# Shaping a nanobody against an SCP2 domain

The target is an SCP2 domain-containing protein from Alphaproteobacteria.

Target sequence: MTLQELADRITTNLQNKDVAEGLIDLHLTDMGHVHVDLTKKTAKAADAGLQGPNSYVEISSDNLKKIRDGQLHPAMALMTRKIKVRGDLELVGQVAKLMKS

Starting nanobody, numbered sequentially along the chain: EVQLVESGGGLVQPGGSLRLSCTTSTSLKYFIRLGWYRQAPGKQRELVASIILFGGPNYADSMKGRFTISRDNARNTVFLEMNNLTTEDTAVYYCNARRDSDDSPGEDYWGQGTQVTVSS

All structures and outcomes here are a model's predictions, unverified by measurement.

## CDR1, CDR2 and the surface around target Leu89

The first candidate combines Tyr30Asn, Ile32Asn, Asp100Glu and Asp102Arg. In its parent, the starting nanobody, Tyr30 rests on target Gly87 and Asp88, and Ile32 on Leu78 and Leu89. Asp100 skims the target's Lys84–Arg86 strand, while Asp102 forms a salt bridge with Arg86. These substitutions are expected to lower affinity sharply. No reliable pose emerges, perhaps because polar asparagines replace larger packing side chains.

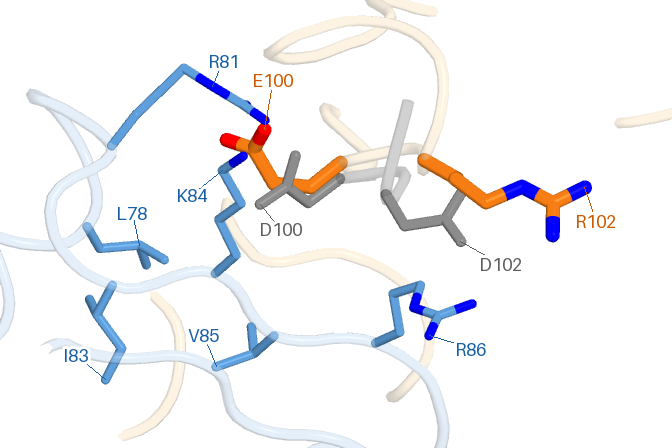
Asp102Arg and Asp100Glu overlaid on the parent's pose near target Arg81, Lys84 and Arg86, with old side chains gray, new ones orange and target residues blue. Here and below, any dashes link polar atoms that lie close in one sampled model; the discussion ignores those that don't recur across predictions.

Next come Lys29Leu and Asp100Asn. Binder Lys29 makes a salt bridge with target Asp88, leans on Glu90 and shares a backbone hydrogen bond with Leu89; Asp100 grazes the strand. With both substitutions, the binder likely ranks far below the parent. Its placement is uncertain, and leucine's inability to pair with Asp88's charge may contribute.

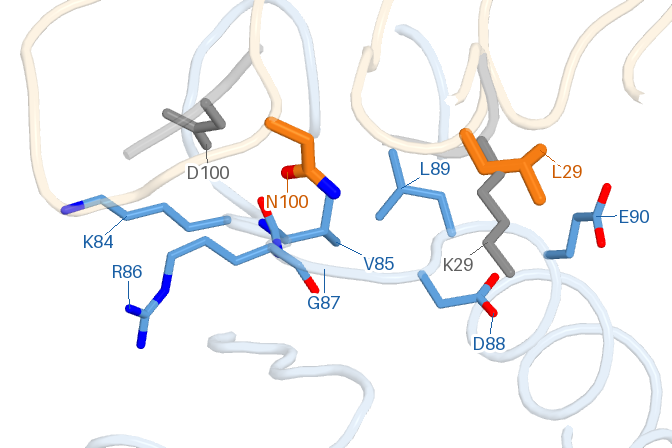
Lys29Leu and Asp100Asn overlaid on the parent's pose, along target Lys84 through Glu90.

Tyr30Ala, Arg33Val, Phe54Trp and Asp100Leu arrive together. Binder Phe54 sits against target Pro74, Ala75 and Val92, and Tyr30 against Gly87 and Asp88; Arg33 brushes Met79, and Asp100 the strand. In this model, the candidate appears much worse at binding. Without a dependable pose, crowding by tryptophan and lost tyrosine packing are only guesses.

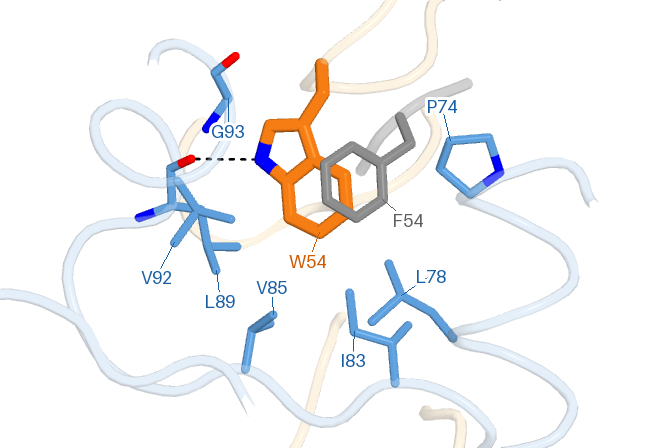
Phe54Trp among target Pro74, Leu78, Leu89 and Val92.

Another candidate carries Leu53Met, Phe54Leu, Gly55Arg and Ser104Thr. Binder Leu53 meets target Leu78 and Leu89 beside Phe54's patch, Gly55 grazes Ala75, and Ser104 has no regular partner. Our computational screen predicts weaker binding. The pose is unresolved, but this hydrophobic surface may care about shape as well as greasiness.

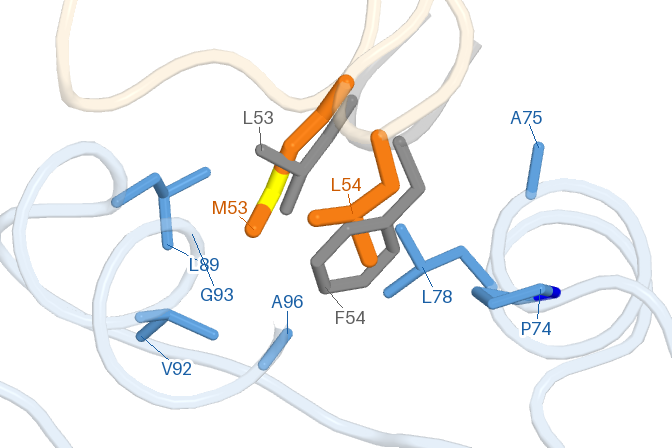
Phe54Leu and Leu53Met near target Pro74, Leu78, Leu89 and Val92.

## CDR3 and target Arg81 through Arg86

Asp102Gly removes the binder side chain paired with target Arg86, while Ser104Thr alters a residue with no steady contact. The pair is likely an improvement and becomes the parent. Gly102's backbone hydrogen-bonds to target Arg81, binder Ser101 bonds to target Val85's backbone, and Thr104 stays unengaged. Glycine's flexibility may let the loop settle in a way that outweighs the salt bridge.

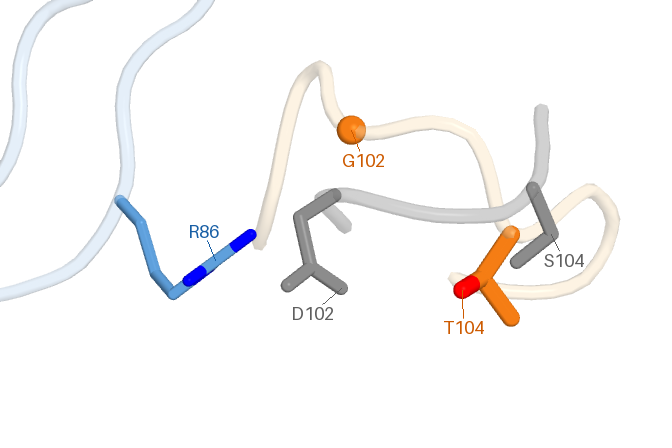
Asp102Gly and Ser104Thr with target Arg86.

Ser101Thr and Gly106Leu change that Val85-bonded serine and a glycine with no lasting target contact. They are expected to improve binding, and both carry forward. Thr101 only skims the strand, but Leu106 lies against target Arg81. Binder Asp100 trades its Arg86 contact for a salt bridge with Arg81, packing on Lys84 and a hydrogen bond to Val85's backbone. This reseating plausibly explains the gain.

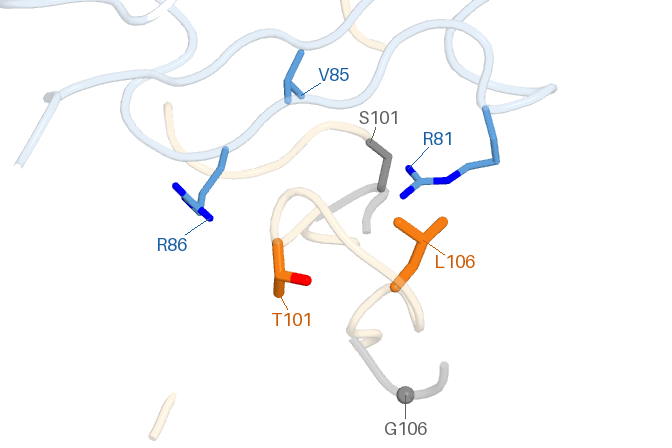
Ser101Thr and Gly106Leu near target Arg81, Val85 and Arg86, with the old binder overlaid on the new pose.

## Around the target helix from Pro74 to Met79

The next set is Phe31Leu, Ile32Val, Arg98Lys and Asp103His. Binder Phe31 grazes target Leu89, Ile32 contacts Leu78 and Leu89, Arg98 lacks a steady partner, and Asp103's backbone bonds to Arg81. The set is expected to raise affinity and is kept.

Leu31, Val32 and His103 preserve those contacts, and Lys98 reaches target Met79. Binder Phe54 adds target Ala96, Thr104 leans on Arg81, and Gly102 exchanges a backbone bond with Val85 for one with Lys84. Broader packing may help, though no single substitution can claim the credit.

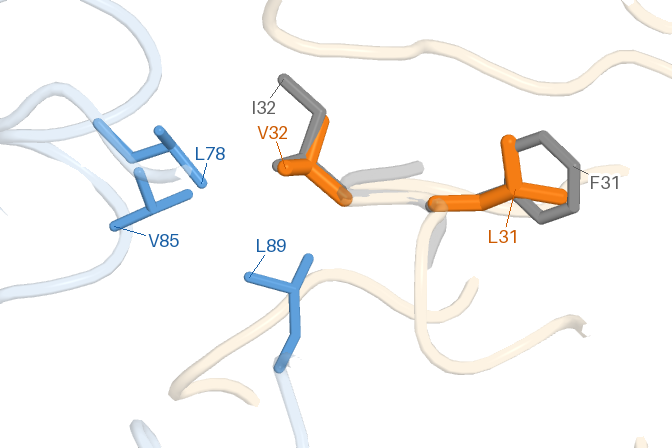
Ile32Val and Phe31Leu beside target Leu78, Val85 and Leu89.

Arg33Gly and Gly55Ala replace an arginine now without steady contact and a glycine brushing target Ala75. With them, the binder likely ranks above the parent, which it replaces. Gly33 stays unengaged and Ala55 just reaches target His73, but nearby binder residues shift across the target: Ile52 from Met79 to Ala75, Leu53 from Leu89 to Pro74, and Phe54 from Ala75 to Gly93. The benefit therefore seems indirect.

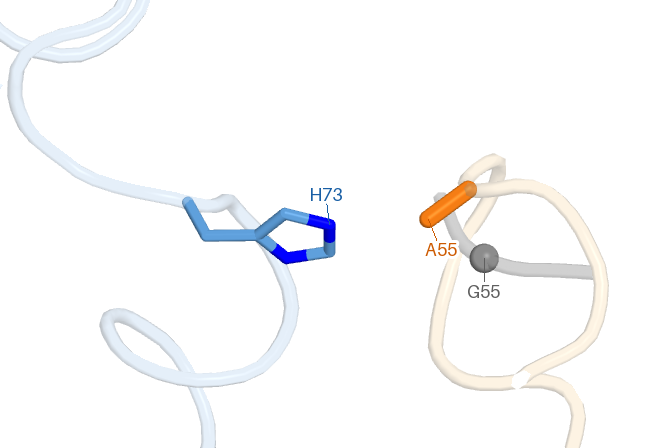
Gly55Ala beside target His73.

Ile52Val shortens a side chain resting on target Ala75 and Leu78, and Gly102Arg replaces the glycine bonded to target Lys84. The modelled binder appears worse at binding. Val52 keeps its partners, but Arg102 merely grazes target Arg86. Hydrogen bonds disappear from binder His103 and Thr104 to target Arg81, and from framework Asn73 to target Glu90. A side chain at 102 may disturb the loop.

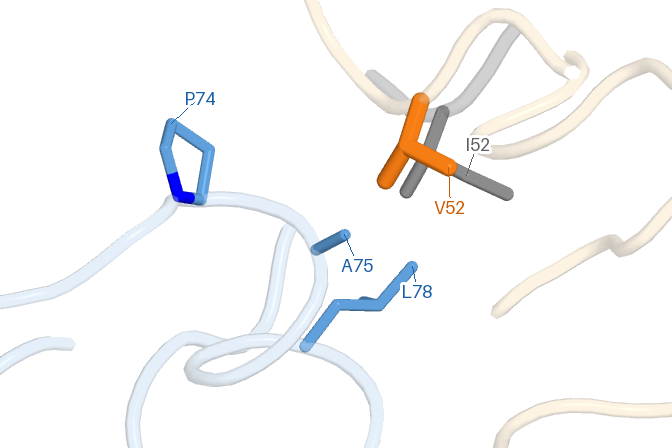
Ile52Val near target Pro74, Ala75 and Leu78.

## Where the loops meet target Leu78 and the strand

Tyr30Met, Val32Leu, Thr101Ala and Leu106Pro span CDR1 and CDR3. Binder Tyr30 covers target Gly87 and Asp88, Val32 meets Leu78 and Leu89, Thr101 brushes Arg86, and Leu106 bridges Leu78 and Arg81. The screen predicts much weaker binding.

Met30 and Leu32 retain their partners, with Leu32 adding target Val85, but Ala101 disengages and Pro106 loses Arg81. Binder Phe54, Asn73 and Lys98 also let go of target Gly93, Glu90 and Met79, respectively. Extra bulk at 32 or proline's rigidity could be shifting the interface.

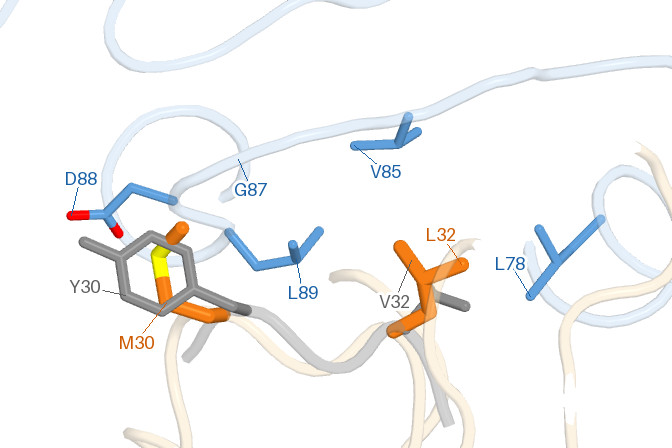
Val32Leu and Tyr30Met against target Leu78, Val85, Asp88 and Leu89.

Asp100Tyr and Gly102Val replace the aspartate that holds target Arg81, Lys84 and Val85, and the glycine bonded to Lys84. This is likely a large setback. Tyr100 contacts target Leu78, Lys84 and Val85 and bonds to Ile83's backbone; Val102 touches Lys84 and makes a backbone bond to Arg81. These contacts apparently cannot offset losing the salt bridge and some packing by binder Lys29, Ile52 and Leu53.

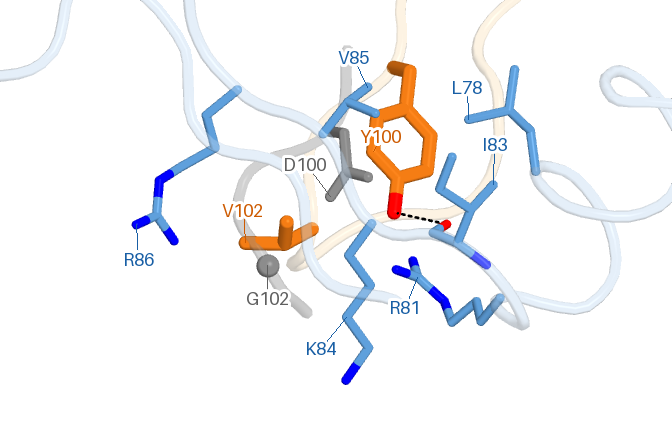
Asp100Tyr and Gly102Val near target Arg81, Ile83, Lys84 and Val85.

Asp100Ser changes the same aspartate, alongside His103Tyr at a residue whose backbone bonds to target Arg81. The pair is expected to weaken binding greatly. Ser100 keeps the hydrogen bond to target Val85 but has no salt bridge, and Tyr103 only skims target Tyr56, Arg81 and Arg86. Binder Gly102 and Asn73 also lose hydrogen bonds. Polarity without negative charge may be insufficient at 100.

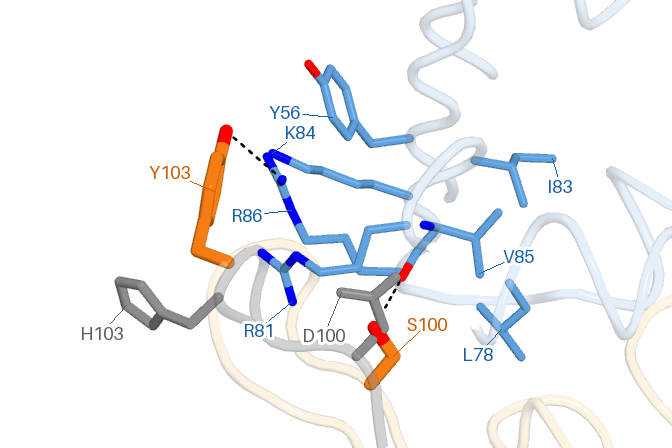
Asp100Ser and His103Tyr near target Tyr56, Arg81, Val85 and Arg86.

In CDR2, Ile52Thr and Ala55Pro alter residues that respectively rest on target Ala75 and Leu78 and graze His73. They are expected to lower affinity substantially. Thr52 hardly reaches Ala75, and Pro55 has no steady partner. Binder Leu53 trades target Pro74 and Leu78 for Leu89, while Phe54 loses Val92. Added polarity and a stiffer backbone may unseat this hydrophobic loop.

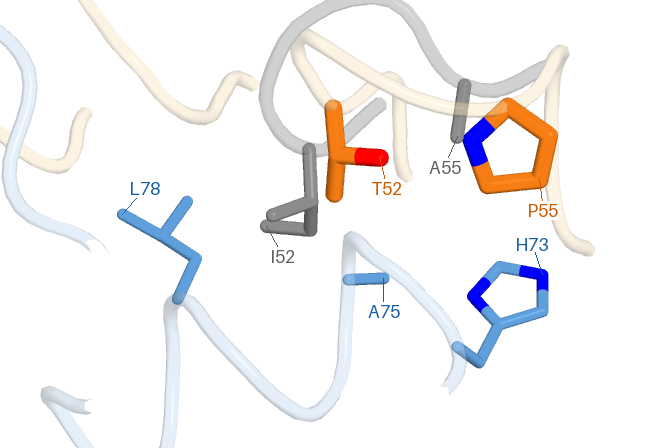
Ile52Thr and Ala55Pro beside target His73, Ala75 and Leu78.

Gly102Asp and Leu106Pro change the CDR3 glycine bonded to target Lys84 and the leucine lying across target Leu78 and Arg81. With them, the binder likely ranks below the parent. Asp102 restores the original salt bridge with target Arg86 and Pro106 keeps both partners. CDR2 picks up some packing too, yet binder Lys29 and Asn73 release target Glu90, and Phe54 leaves Gly93. The local contacts do not explain the drop, though both substitutions may restrict the loop's backbone.

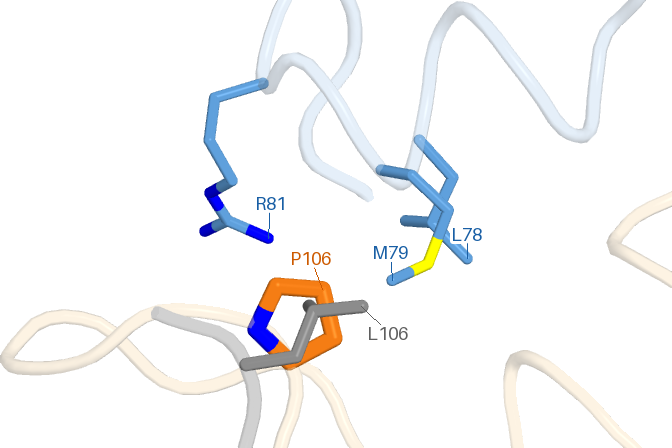
Leu106Pro near target Leu78, Met79 and Arg81.

Leu31Asn and Leu53Asn replace a leucine brushing target Leu89 and another nestled against Pro74, Leu78 and Val85. In this model, the candidate appears far worse at binding. Asn31 still brushes Leu89, and Asn53 contacts Leu89 instead of the leucine's partners. Asparagine is near leucine's size, but its amide probably finds little to repay shedding water on this nonpolar patch.

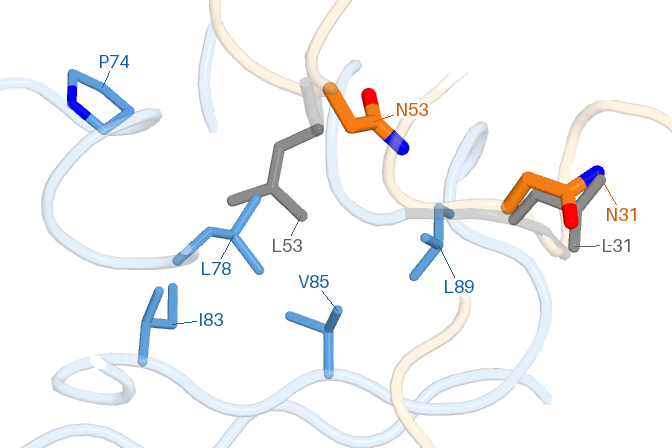
Leu53Asn and Leu31Asn near target Pro74, Leu78, Val85 and Leu89.

Lys98Met and Asp100Leu make two charged CDR3 residues nonpolar: the lysine resting on target Met79 and the aspartate engaged with target Arg81, Lys84 and Val85. Our screen predicts much weaker binding. No trustworthy pose is available, but leucine can supply neither the aspartate's salt bridge nor its side-chain hydrogen bonding, a plausible part of the cost.

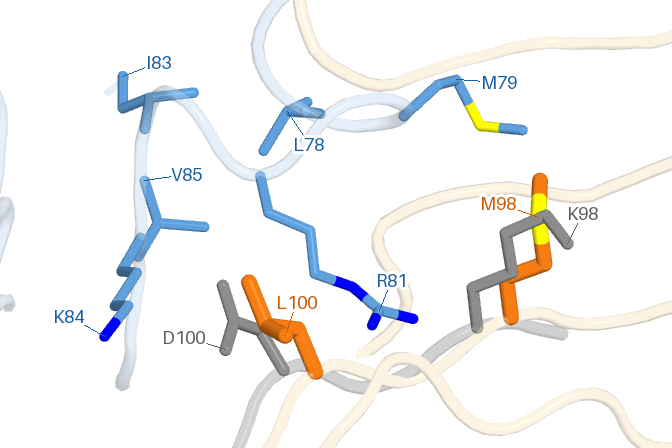
Asp100Leu and Lys98Met near target Met79, Arg81, Lys84 and Val85.

## The interface as a whole

The best design is the parent established by Arg33Gly and Gly55Ala, which also carries Phe31Leu, Ile32Val, Arg98Lys, Ser101Thr, Asp102Gly, Asp103His, Ser104Thr and Gly106Leu. It is predicted to bind far better than the starting nanobody, with a confidently modelled interface.

Final sequence: EVQLVESGGGLVQPGGSLRLSCTTSTSLKYLVGLGWYRQAPGKQRELVASIILFAGPNYADSMKGRFTISRDNARNTVFLEMNNLTTEDTAVYYCNAKRDTGHTPLEDYWGQGTQVTVSS

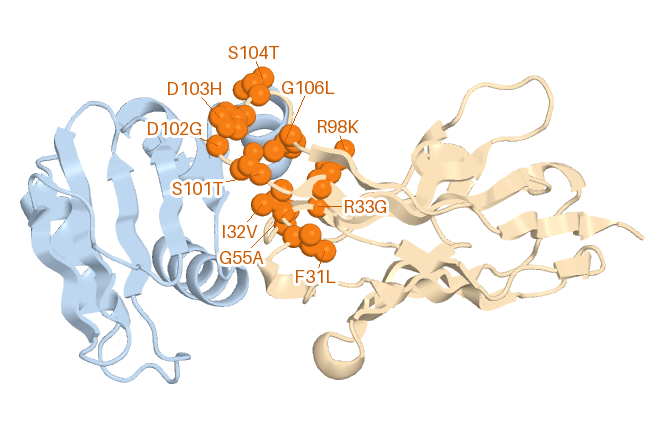
The whole final complex, with the target pale blue, the binder pale orange and side chains that differ from the start as orange spheres.

The predictions favor a binder that covers the target's nonpolar patch around Pro74, Leu78, Leu89 and Val92 with well-fitting hydrophobic side chains, here Val32, Ile52, Leu53 and Phe54. At one edge, they favor a positive Lys29 and an aromatic Tyr30 against target Asp88, with framework Asn73 bonding to target Glu90. At the other, they favor a short, acidic Asp100 that pairs with target Arg81 and bonds to Val85's backbone. A flexible Gly102 seems to help CDR3 settle so that His103's backbone, Thr104 and the nonpolar Leu106 gather around that arginine, while Lys98 rests on target Met79.

The predictions disfavor polar replacements in the hydrophobic cluster, loss of charge at binder position 29 or 100, a side chain at 102, and proline at 55 or 106. Every candidate combined substitutions, so these preferences are inferred from patterns across them. An added contact, even a salt bridge, appears worth having only if the rest of the interface stays seated.